Scientist: The target is a rhodanese-related sulfurtransferase from [Clostridium] aminophilum: MNKEIFDQYLKLIKSGNPALLLDVRSSEEYGEYHLNGSVNIPLNQLKMKMPRDYPDMRLPIFVYCQSGYRAKEGAAILKEQGYWNVNSLGGLA

The starting binder is a nanobody, numbered sequentially along its chain: QVQLQESGGGLVQPGGSLRLSCAASGSIISSYVVGWYRQPPGKQREWVATINTKGKTFYADSVKGRFAISRDNAKNTVYLQMNDLKPEDTAVYYCNANNRYSASWGQGTQVTVSS

In silico complex, binder last:
Amino acid sequence: MNKEIFDQYLKLIKSGNPALLLDVRSSEEYGEYHLNGSVNIPLNQLKMKMPRDYPDMRLPIFVYCQSGYRAKEGAAILKEQGYWNVNSLGGLA
Amino acid sequence: QVQLQESGGGLVQPGGSLRLSCAASGSIISSYVVGWYRQPPGKQREWVATINTKGKTFYADSVKGRFAISRDNAKNTVYLQMNDLKPEDTAVYYCNANNRYSASWGQGTQVTVSS
């Protein structure tokens, strides 16, 4: 997991700015263990749920998964959909 | 700050069509990501469609093939063409525009699909 990018997320939260820590793993993976403060939206649900739940496209988003592959895919989906500030953290492992 | 005004809503029979307009003022709409959202009676707001700054379009599964979002830069307006309307499409429809610095919502336009 990219420490520099995660520190950017922590800085936003500590200063009271909005930011989303996004776990794109399965709901089962999330239920076993996840980063504190994260929201789970599995990769195949991003296109529908992100604009529904987070319509402000300026929201800084920090995406992680288990190994990093789904996080890269998720970030690309969100950028194409119009989110302006999407950061891949890579994987937990 | 971009200001948005929706229009084109109304009462229509099932199977009918309507075209919603989202007219923008105060800024150039093509520099924004524009979405259509709807709030059915007694339900949570749901996403309908998005057009990004490059003109690529995205649709919720429930409207794909029936609705089309488009942008007319000369009129500074985004449209939602709604075909084959069904009672479940009944909602207040809102447009939303985001750029890197700001986000704006319109006030909404009512669409009612009833026999």

Where does it sit?

Colleague: Every structure and binding outcome here is a computed prediction, with nothing measured experimentally. The nanobody covers helical target residues Lys47, Met48, Pro51, Arg52, Glu80 and Gln81, and loop residues Pro55 to Arg58, Gly82 and Trp84. Its framework lies against the stretch from Lys47 to Pro55, CDR1 meets Gly82, and CDR2 meets Glu80 and Gln81. CDR3 hydrogen-bonds to Pro55, Met57, Arg58 and Trp84.

Scientist: With that as the template, what about N96M+N98M+S102Q?

Colleague: Binder Asn98 hydrogen-bonds to the target backbone at Pro55 and Met57, while Asn96 grazes Pro55 and Ser102 grazes Arg58. The candidate is predicted to be strongly deleterious, and no reliable complex emerges. Methionine cannot replace asparagine's side-chain hydrogen bonds, a plausible cause, though the mutations are not separated.

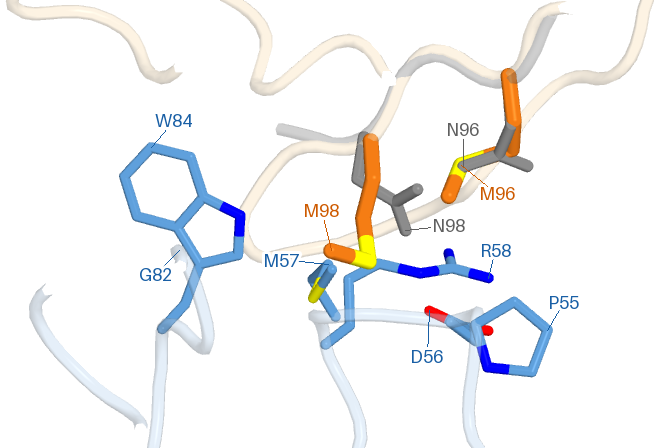
N98M and N96M are overlaid on the template's pose near target Pro55 and Met57, with old side chains gray, new ones orange and target residues blue. Only one of the repeated predictions is pictured each time, with dashes for its possible hydrogen bonds; the description keeps to bonds found in a majority of the models.

Scientist: And F58D+Y101R+S102T?

Colleague: Binder Phe58 rests against target Glu80 and Gln81. Tyr101 bonds through its backbone to target Arg58, which Ser102 skims. This set is predicted to be very deleterious, leaving the binder's placement uncertain. Repulsion may contribute, since aspartate would approach Glu80 and arginine would approach Arg58.

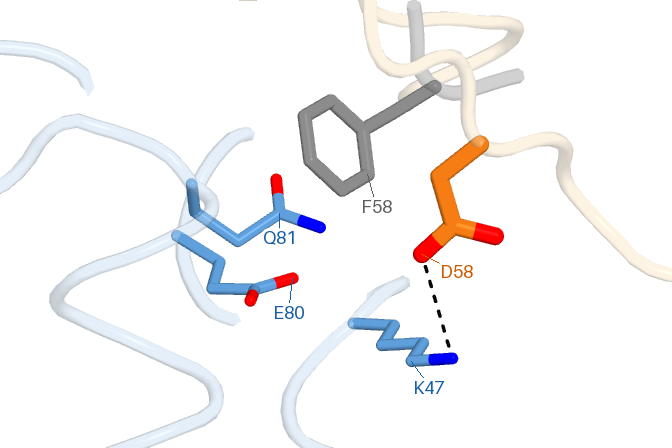
F58D is shown with target Lys47, Glu80 and Gln81.

Scientist: What does S102R do alone, given serine's faint contact with target Arg58?

Colleague: It is predicted to be deleterious, with no dependable pose. A long, positive side chain may be hard to accommodate beside another arginine.

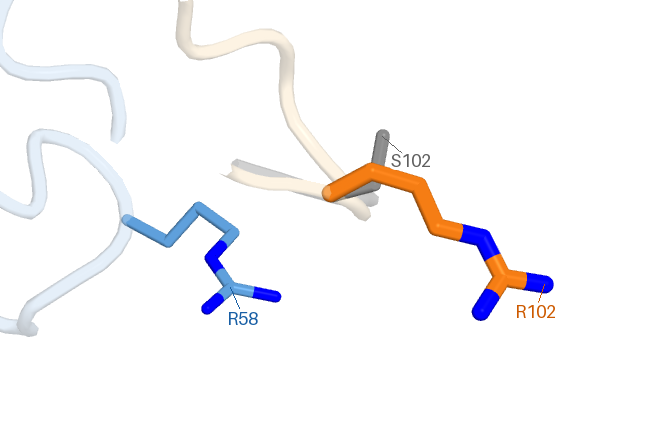
S102R appears beside target Arg58.

Scientist: How about I28T+N99D+A103P?

Colleague: Binder Ile28 has no lasting contact, Asn99 makes a backbone hydrogen bond to target Trp84, and Ala103 brushes target Asp56 and Arg58. The prediction is strongly deleterious, and the complex is unresolved. Proline restricts the backbone and removes its amide hydrogen, which could distort CDR3, but this candidate alone cannot assign blame.

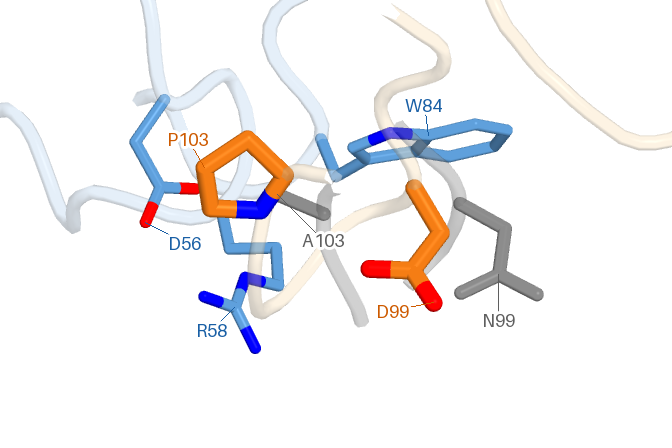
N99D and A103P are laid onto the template's pose by target Asp56, Arg58 and Trp84.

Scientist: What happens with S31D+V33D+S102A?

Colleague: Binder Val33 sits against target Gly82, while Ser31 and Ser102 lightly touch target Trp84 and Arg58, respectively. Together the mutations are predicted to be highly deleterious. No trustworthy arrangement appears, perhaps because burying a charged aspartate in valine's place is costly.

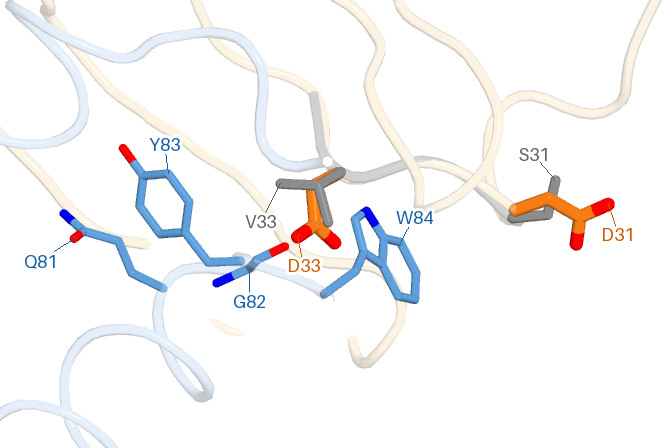
V33D and S31D are overlaid on the template's pose near target Gly82 and Trp84.

Scientist: Binder Tyr101 has that backbone bond to target Arg58. What about Y101Q?

Colleague: It is predicted to be neutral, so the starting design remains the template. Glutamine keeps the bond, suggesting that the main chain does the work here and the aromatic ring is dispensable.

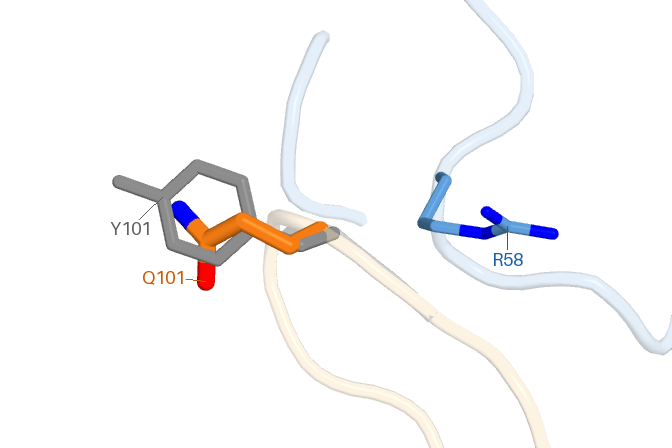
Y101Q is shown with target Arg58.

Scientist: And I28T+N99D+A103S?

Colleague: Again, binder Ile28 has no steady partner, Asn99 bonds to target Trp84, and Ala103 skims target Asp56 and Arg58. This candidate is predicted to be beneficial and becomes the template. Its contacts at these positions are unchanged, so they don't explain the gain. However, it differs from the proline candidate only at 103, so serine is clearly favored over proline there, probably because it lets the loop keep its shape.

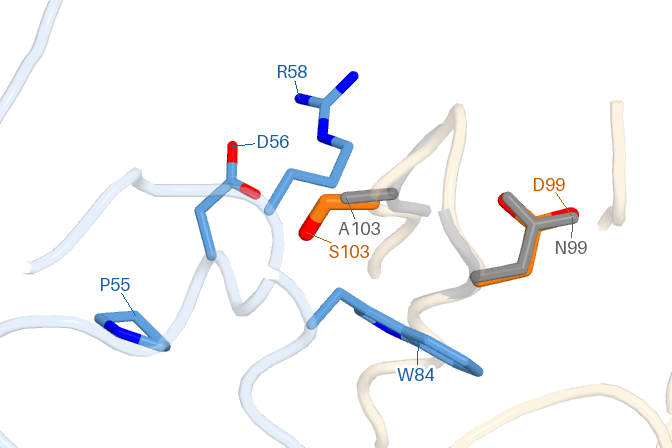
N99D and A103S appear with target Asp56, Arg58 and Trp84.

Scientist: From that template, how does V33T+F58Y+S102D fare?

Colleague: Binder Val33 now nestles against target Met57, Gly82 and Trp84. Phe58 still lies on target Glu80 and Gln81, and Ser102 grazes Arg58. A strongly deleterious effect is predicted, without a credible pose. Threonine would bring a hydroxyl into largely nonpolar surroundings, although either other mutation could be responsible.

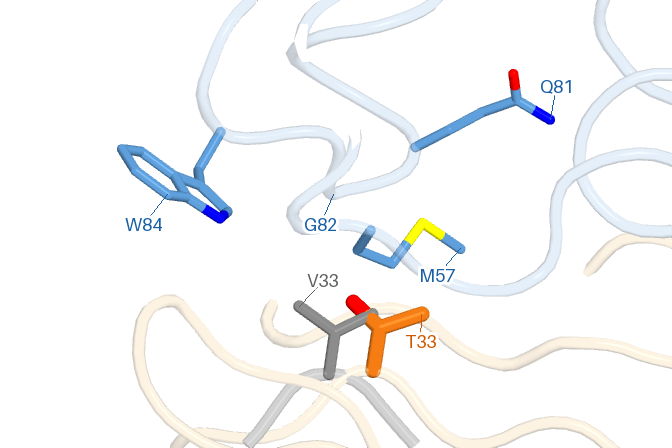
V33T is shown among target Met57, Gly82 and Trp84.

Scientist: What about K56R+N98G+S103E?

Colleague: Binder Lys56 forms a salt bridge with target Glu80, Asn98 bonds to the backbone of Pro55 and Met57, and Ser103 brushes Asp56 and Arg58. The combination is predicted to be severely deleterious, and the binder cannot be placed reliably. Arginine preserves the charge, but glycine removes the bonding side chain, and glutamate might repel target Asp56.

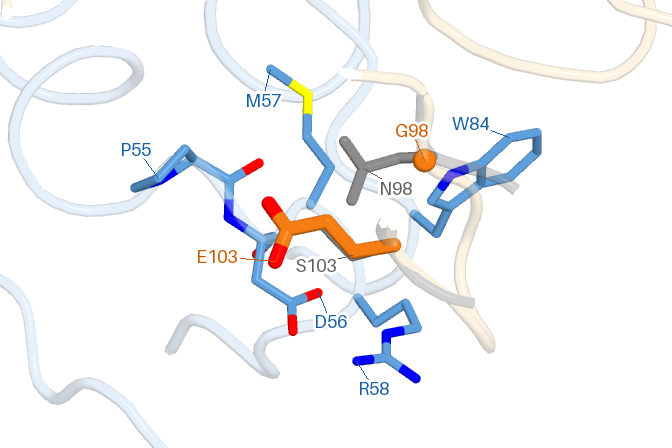
N98G and S103E are laid onto the template's pose by target Pro55, Asp56 and Met57.

Scientist: And S31L+T53L+D99S?

Colleague: In this template, binder Ser31 has no stable contact, Thr53 leans on target Trp84, and Asp99 bonds to that tryptophan through its backbone. These mutations are predicted to be beneficial, and all are carried forward. Leu31 still lacks a steady partner, Leu53 keeps the packing, and Ser99 keeps the bond. Leucine may suit the indole ring better than polar threonine, but its contribution is not isolated.

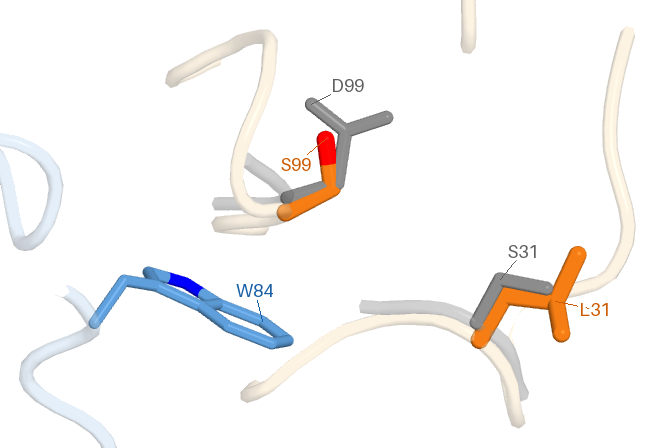
D99S and S31L appear with target Trp84.

Scientist: What does T50S+S99T+R100M do?

Colleague: Binder Thr50 just reaches target Gln81, while Ser99 bonds to target Trp84 and Arg100 lies against it. The outcome is predicted to be very deleterious, with no convincing complex. Branched threonine could disturb the loop, or methionine could be a poor substitute for arginine against an aromatic ring.

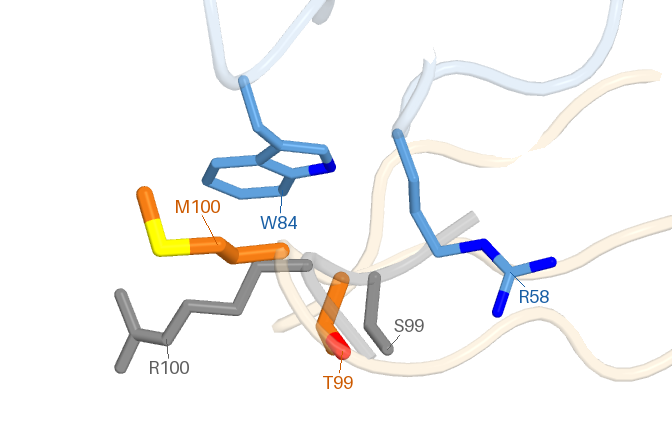
R100M and S99T are shown with target Arg58 and Trp84.

Scientist: Binder Ser103 now rests on target Asp56. How about S103M?

Colleague: That is predicted to be beneficial, and Met103 joins the template. It rests on Asp56 too. The gain belongs to this mutation, although no new partner explains it. Perhaps the longer, flexible side chain covers more of the target loop without constraining the binder's backbone.

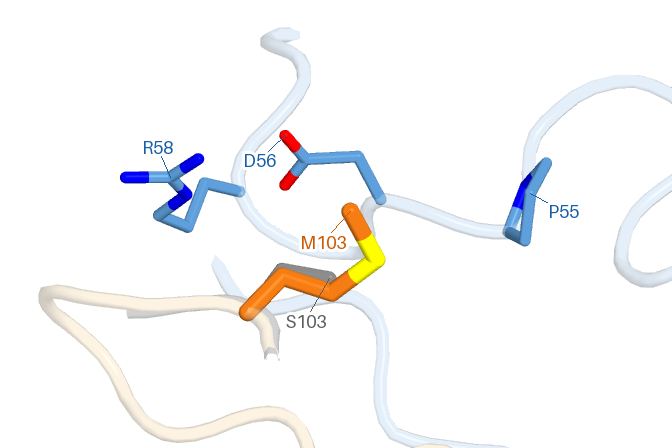
S103M appears near target Pro55, Asp56 and Arg58.

Scientist: And L53D+S99T+Y101E?

Colleague: Binder Leu53 packs against target Trp84, and the backbones of Ser99 and Tyr101 bond to Trp84 and Arg58. This candidate is predicted to be strongly deleterious. The binder shifts, all three positions lose steady contact, and its Tyr37 stops packing against target Pro51. Aspartate likely suits the indole poorly, and the lost bonds suggest that even backbone contacts depend on side chains positioning the loop.

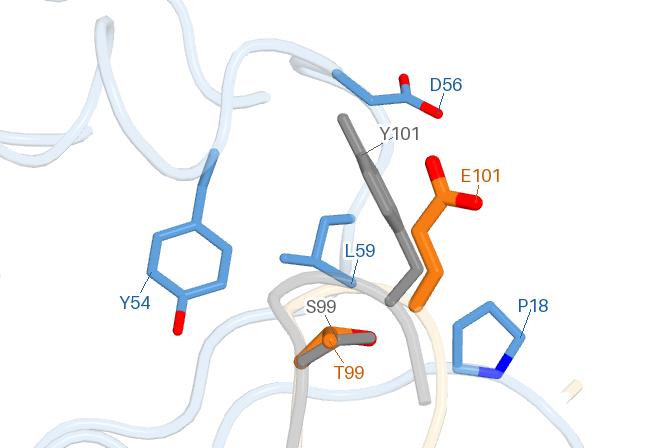
S99T and Y101E are shown near target Tyr54, Asp56 and Leu59, with the old binder laid onto the new pose.

Scientist: What about N98D+S99Q+S102H?

Colleague: Binder Asn98 bonds to the target backbone at Pro55 and Met57, Ser99 bonds to Trp84, and Ser102 skims Arg58. The prediction is highly deleterious, and the pose is indeterminate. Aspartate resembles asparagine in shape but cannot donate a hydrogen bond to a backbone carbonyl, which may be part of the loss.

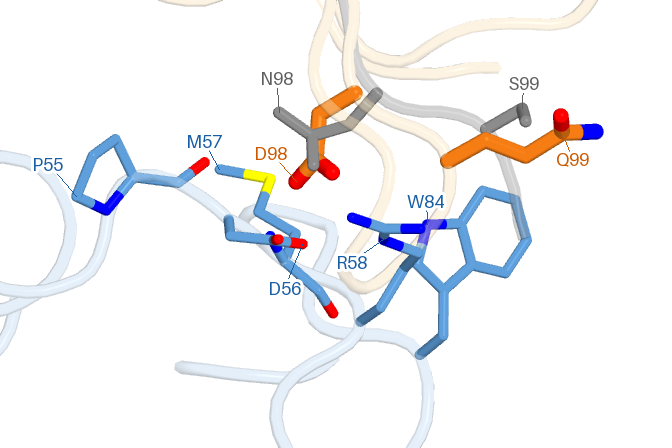
N98D and S99Q are overlaid on the template's pose near target Pro55, Met57 and Trp84.

Scientist: How does N52R+N98K+Y101W compare?

Colleague: Binder Asn52 hydrogen-bonds to the target backbone at Glu80, as Asn98 does at Pro55 and Met57, while Tyr101's backbone bonds to Arg58. These changes are predicted to be severely deleterious. No clear docking emerges, possibly because long, charged side chains cannot fit where short amides meet the target's main chain.

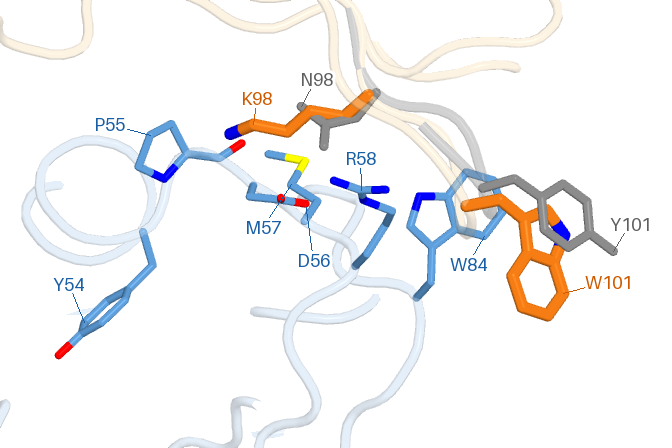
N98K and Y101W are laid onto the template's pose by target Pro55, Met57 and Arg58.

Scientist: And F58Y+N96R+Y101R?

Colleague: Binder Phe58 covers target Glu80 and Gln81, Asn96 grazes Pro55, and Tyr101 bonds to Arg58. A large deleterious effect is predicted, with the placement in doubt. The arginines may crowd the interface or repel target Arg58. Every candidate replacing Phe58 fares poorly, but none changes it alone.

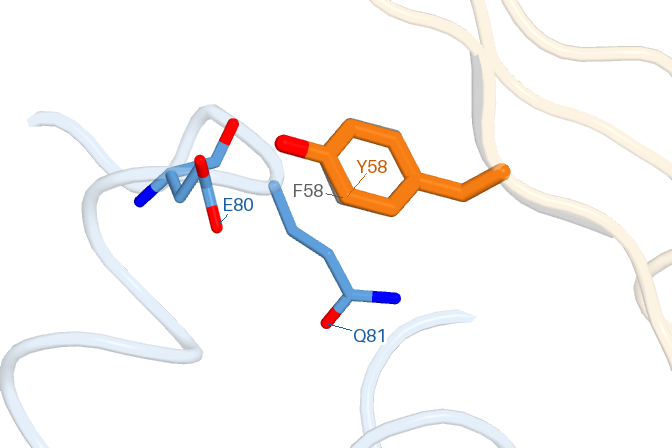
F58Y is overlaid on the template's pose beside target Glu80 and Gln81.

Scientist: What happens with L53F+K56A+R100H?

Colleague: Binder Leu53 and Arg100 both lie against target Trp84, and Lys56 pairs with target Glu80. The set is predicted to be strongly deleterious. His100 retains the tryptophan contact, but Phe53 and Ala56 have no steady partners, and binder Val33 leaves target Gly82. Losing both the salt bridge and nearby packing probably accounts for the decline.

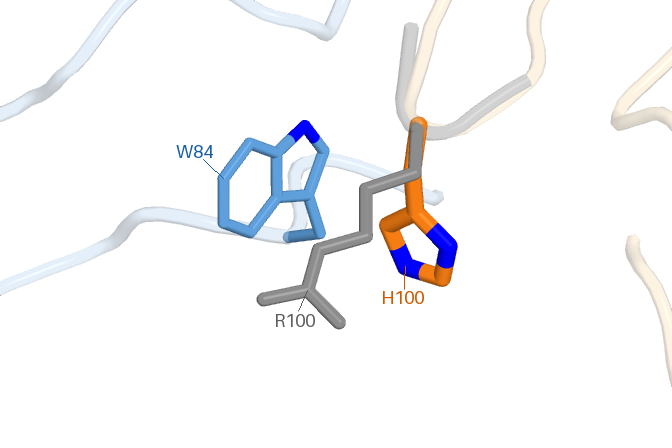
R100H appears beside target Trp84.

Scientist: How about V33H+R100Y+S102G?

Colleague: Binder Val33 sits on target Met57 and Gly82, Arg100 lies against Trp84, and Ser102 brushes Arg58. This is predicted to be very deleterious. His33 keeps valine's partners and adds contact with target Trp84 and a hydrogen bond to Gly82's backbone, while binder Met103 reaches Pro55 and Gly102 still brushes Arg58. However, Tyr100 only grazes target Arg58 and Trp84, and Ser99 loses its backbone bond. The added contacts apparently cannot compensate for loosening CDR3 from Trp84.

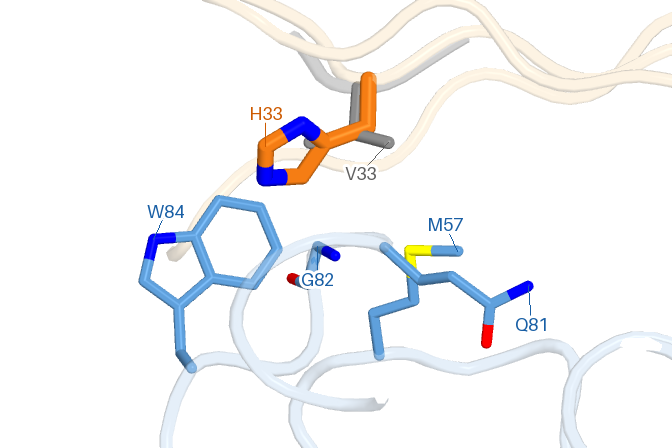
V33H is shown with target Met57, Gly82 and Trp84.

Scientist: Which design is best overall?

Colleague: The template carrying I28T+S31L+T53L+N99S+A103M relative to the start. It is predicted to be far better than the original, with a confidently modelled interface. Its sequence is: QVQLQESGGGLVQPGGSLRLSCAASGSTISLYVVGWYRQPPGKQREWVATINLKGKTFYADSVKGRFAISRDNAKNTVYLQMNDLKPEDTAVYYCNANSRYSMSWGQGTQVTVSS

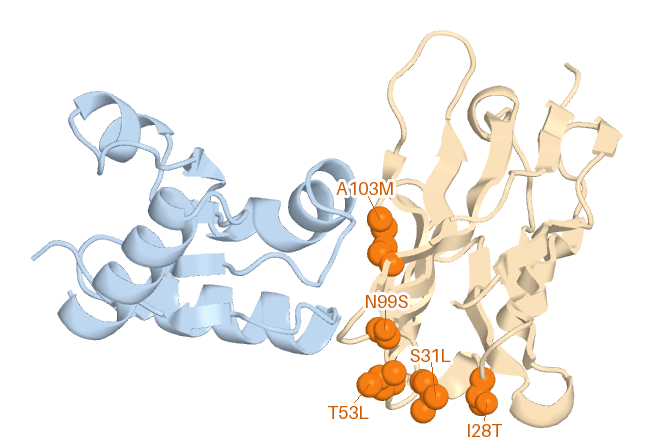
The whole final complex shows the target in pale blue, the binder in pale orange and the side chains that differ from the start as orange spheres.

Scientist: So what does this target want from a binder?

Colleague: The predictions favor a CDR3 that keeps its hydrogen bonds to the target's loops. That means a short amide at binder 98 for the backbone of Pro55 and Met57, and main chain at 99 and 101 positioned for Trp84 and Arg58. Serine, aspartate and asparagine all support the bond at 99, as tyrosine and glutamine do at 101. At 103, methionine is favored over serine against target Asp56.

Around that loop, the favored design sets binder Leu53 and Arg100 against target Trp84, and small, nonpolar Val33 against Met57 and Gly82. Target Glu80 receives an amide from Asn52, a positive charge from Lys56 and an aromatic ring from Phe58. The binder's framework aromatics Tyr37, Trp47 and Trp105 cover the patch around target Met48, Pro51 and Pro55, and its Asp61 pairs with target Lys47, though no candidate tests these.

The predictions disfavor proline at binder 103 and arginine at 102. Less certainly, since the evidence comes from combined mutations, they argue against aspartate at 33, 53 or 58, and against replacing Asn98, Lys56, Phe58 or Arg100.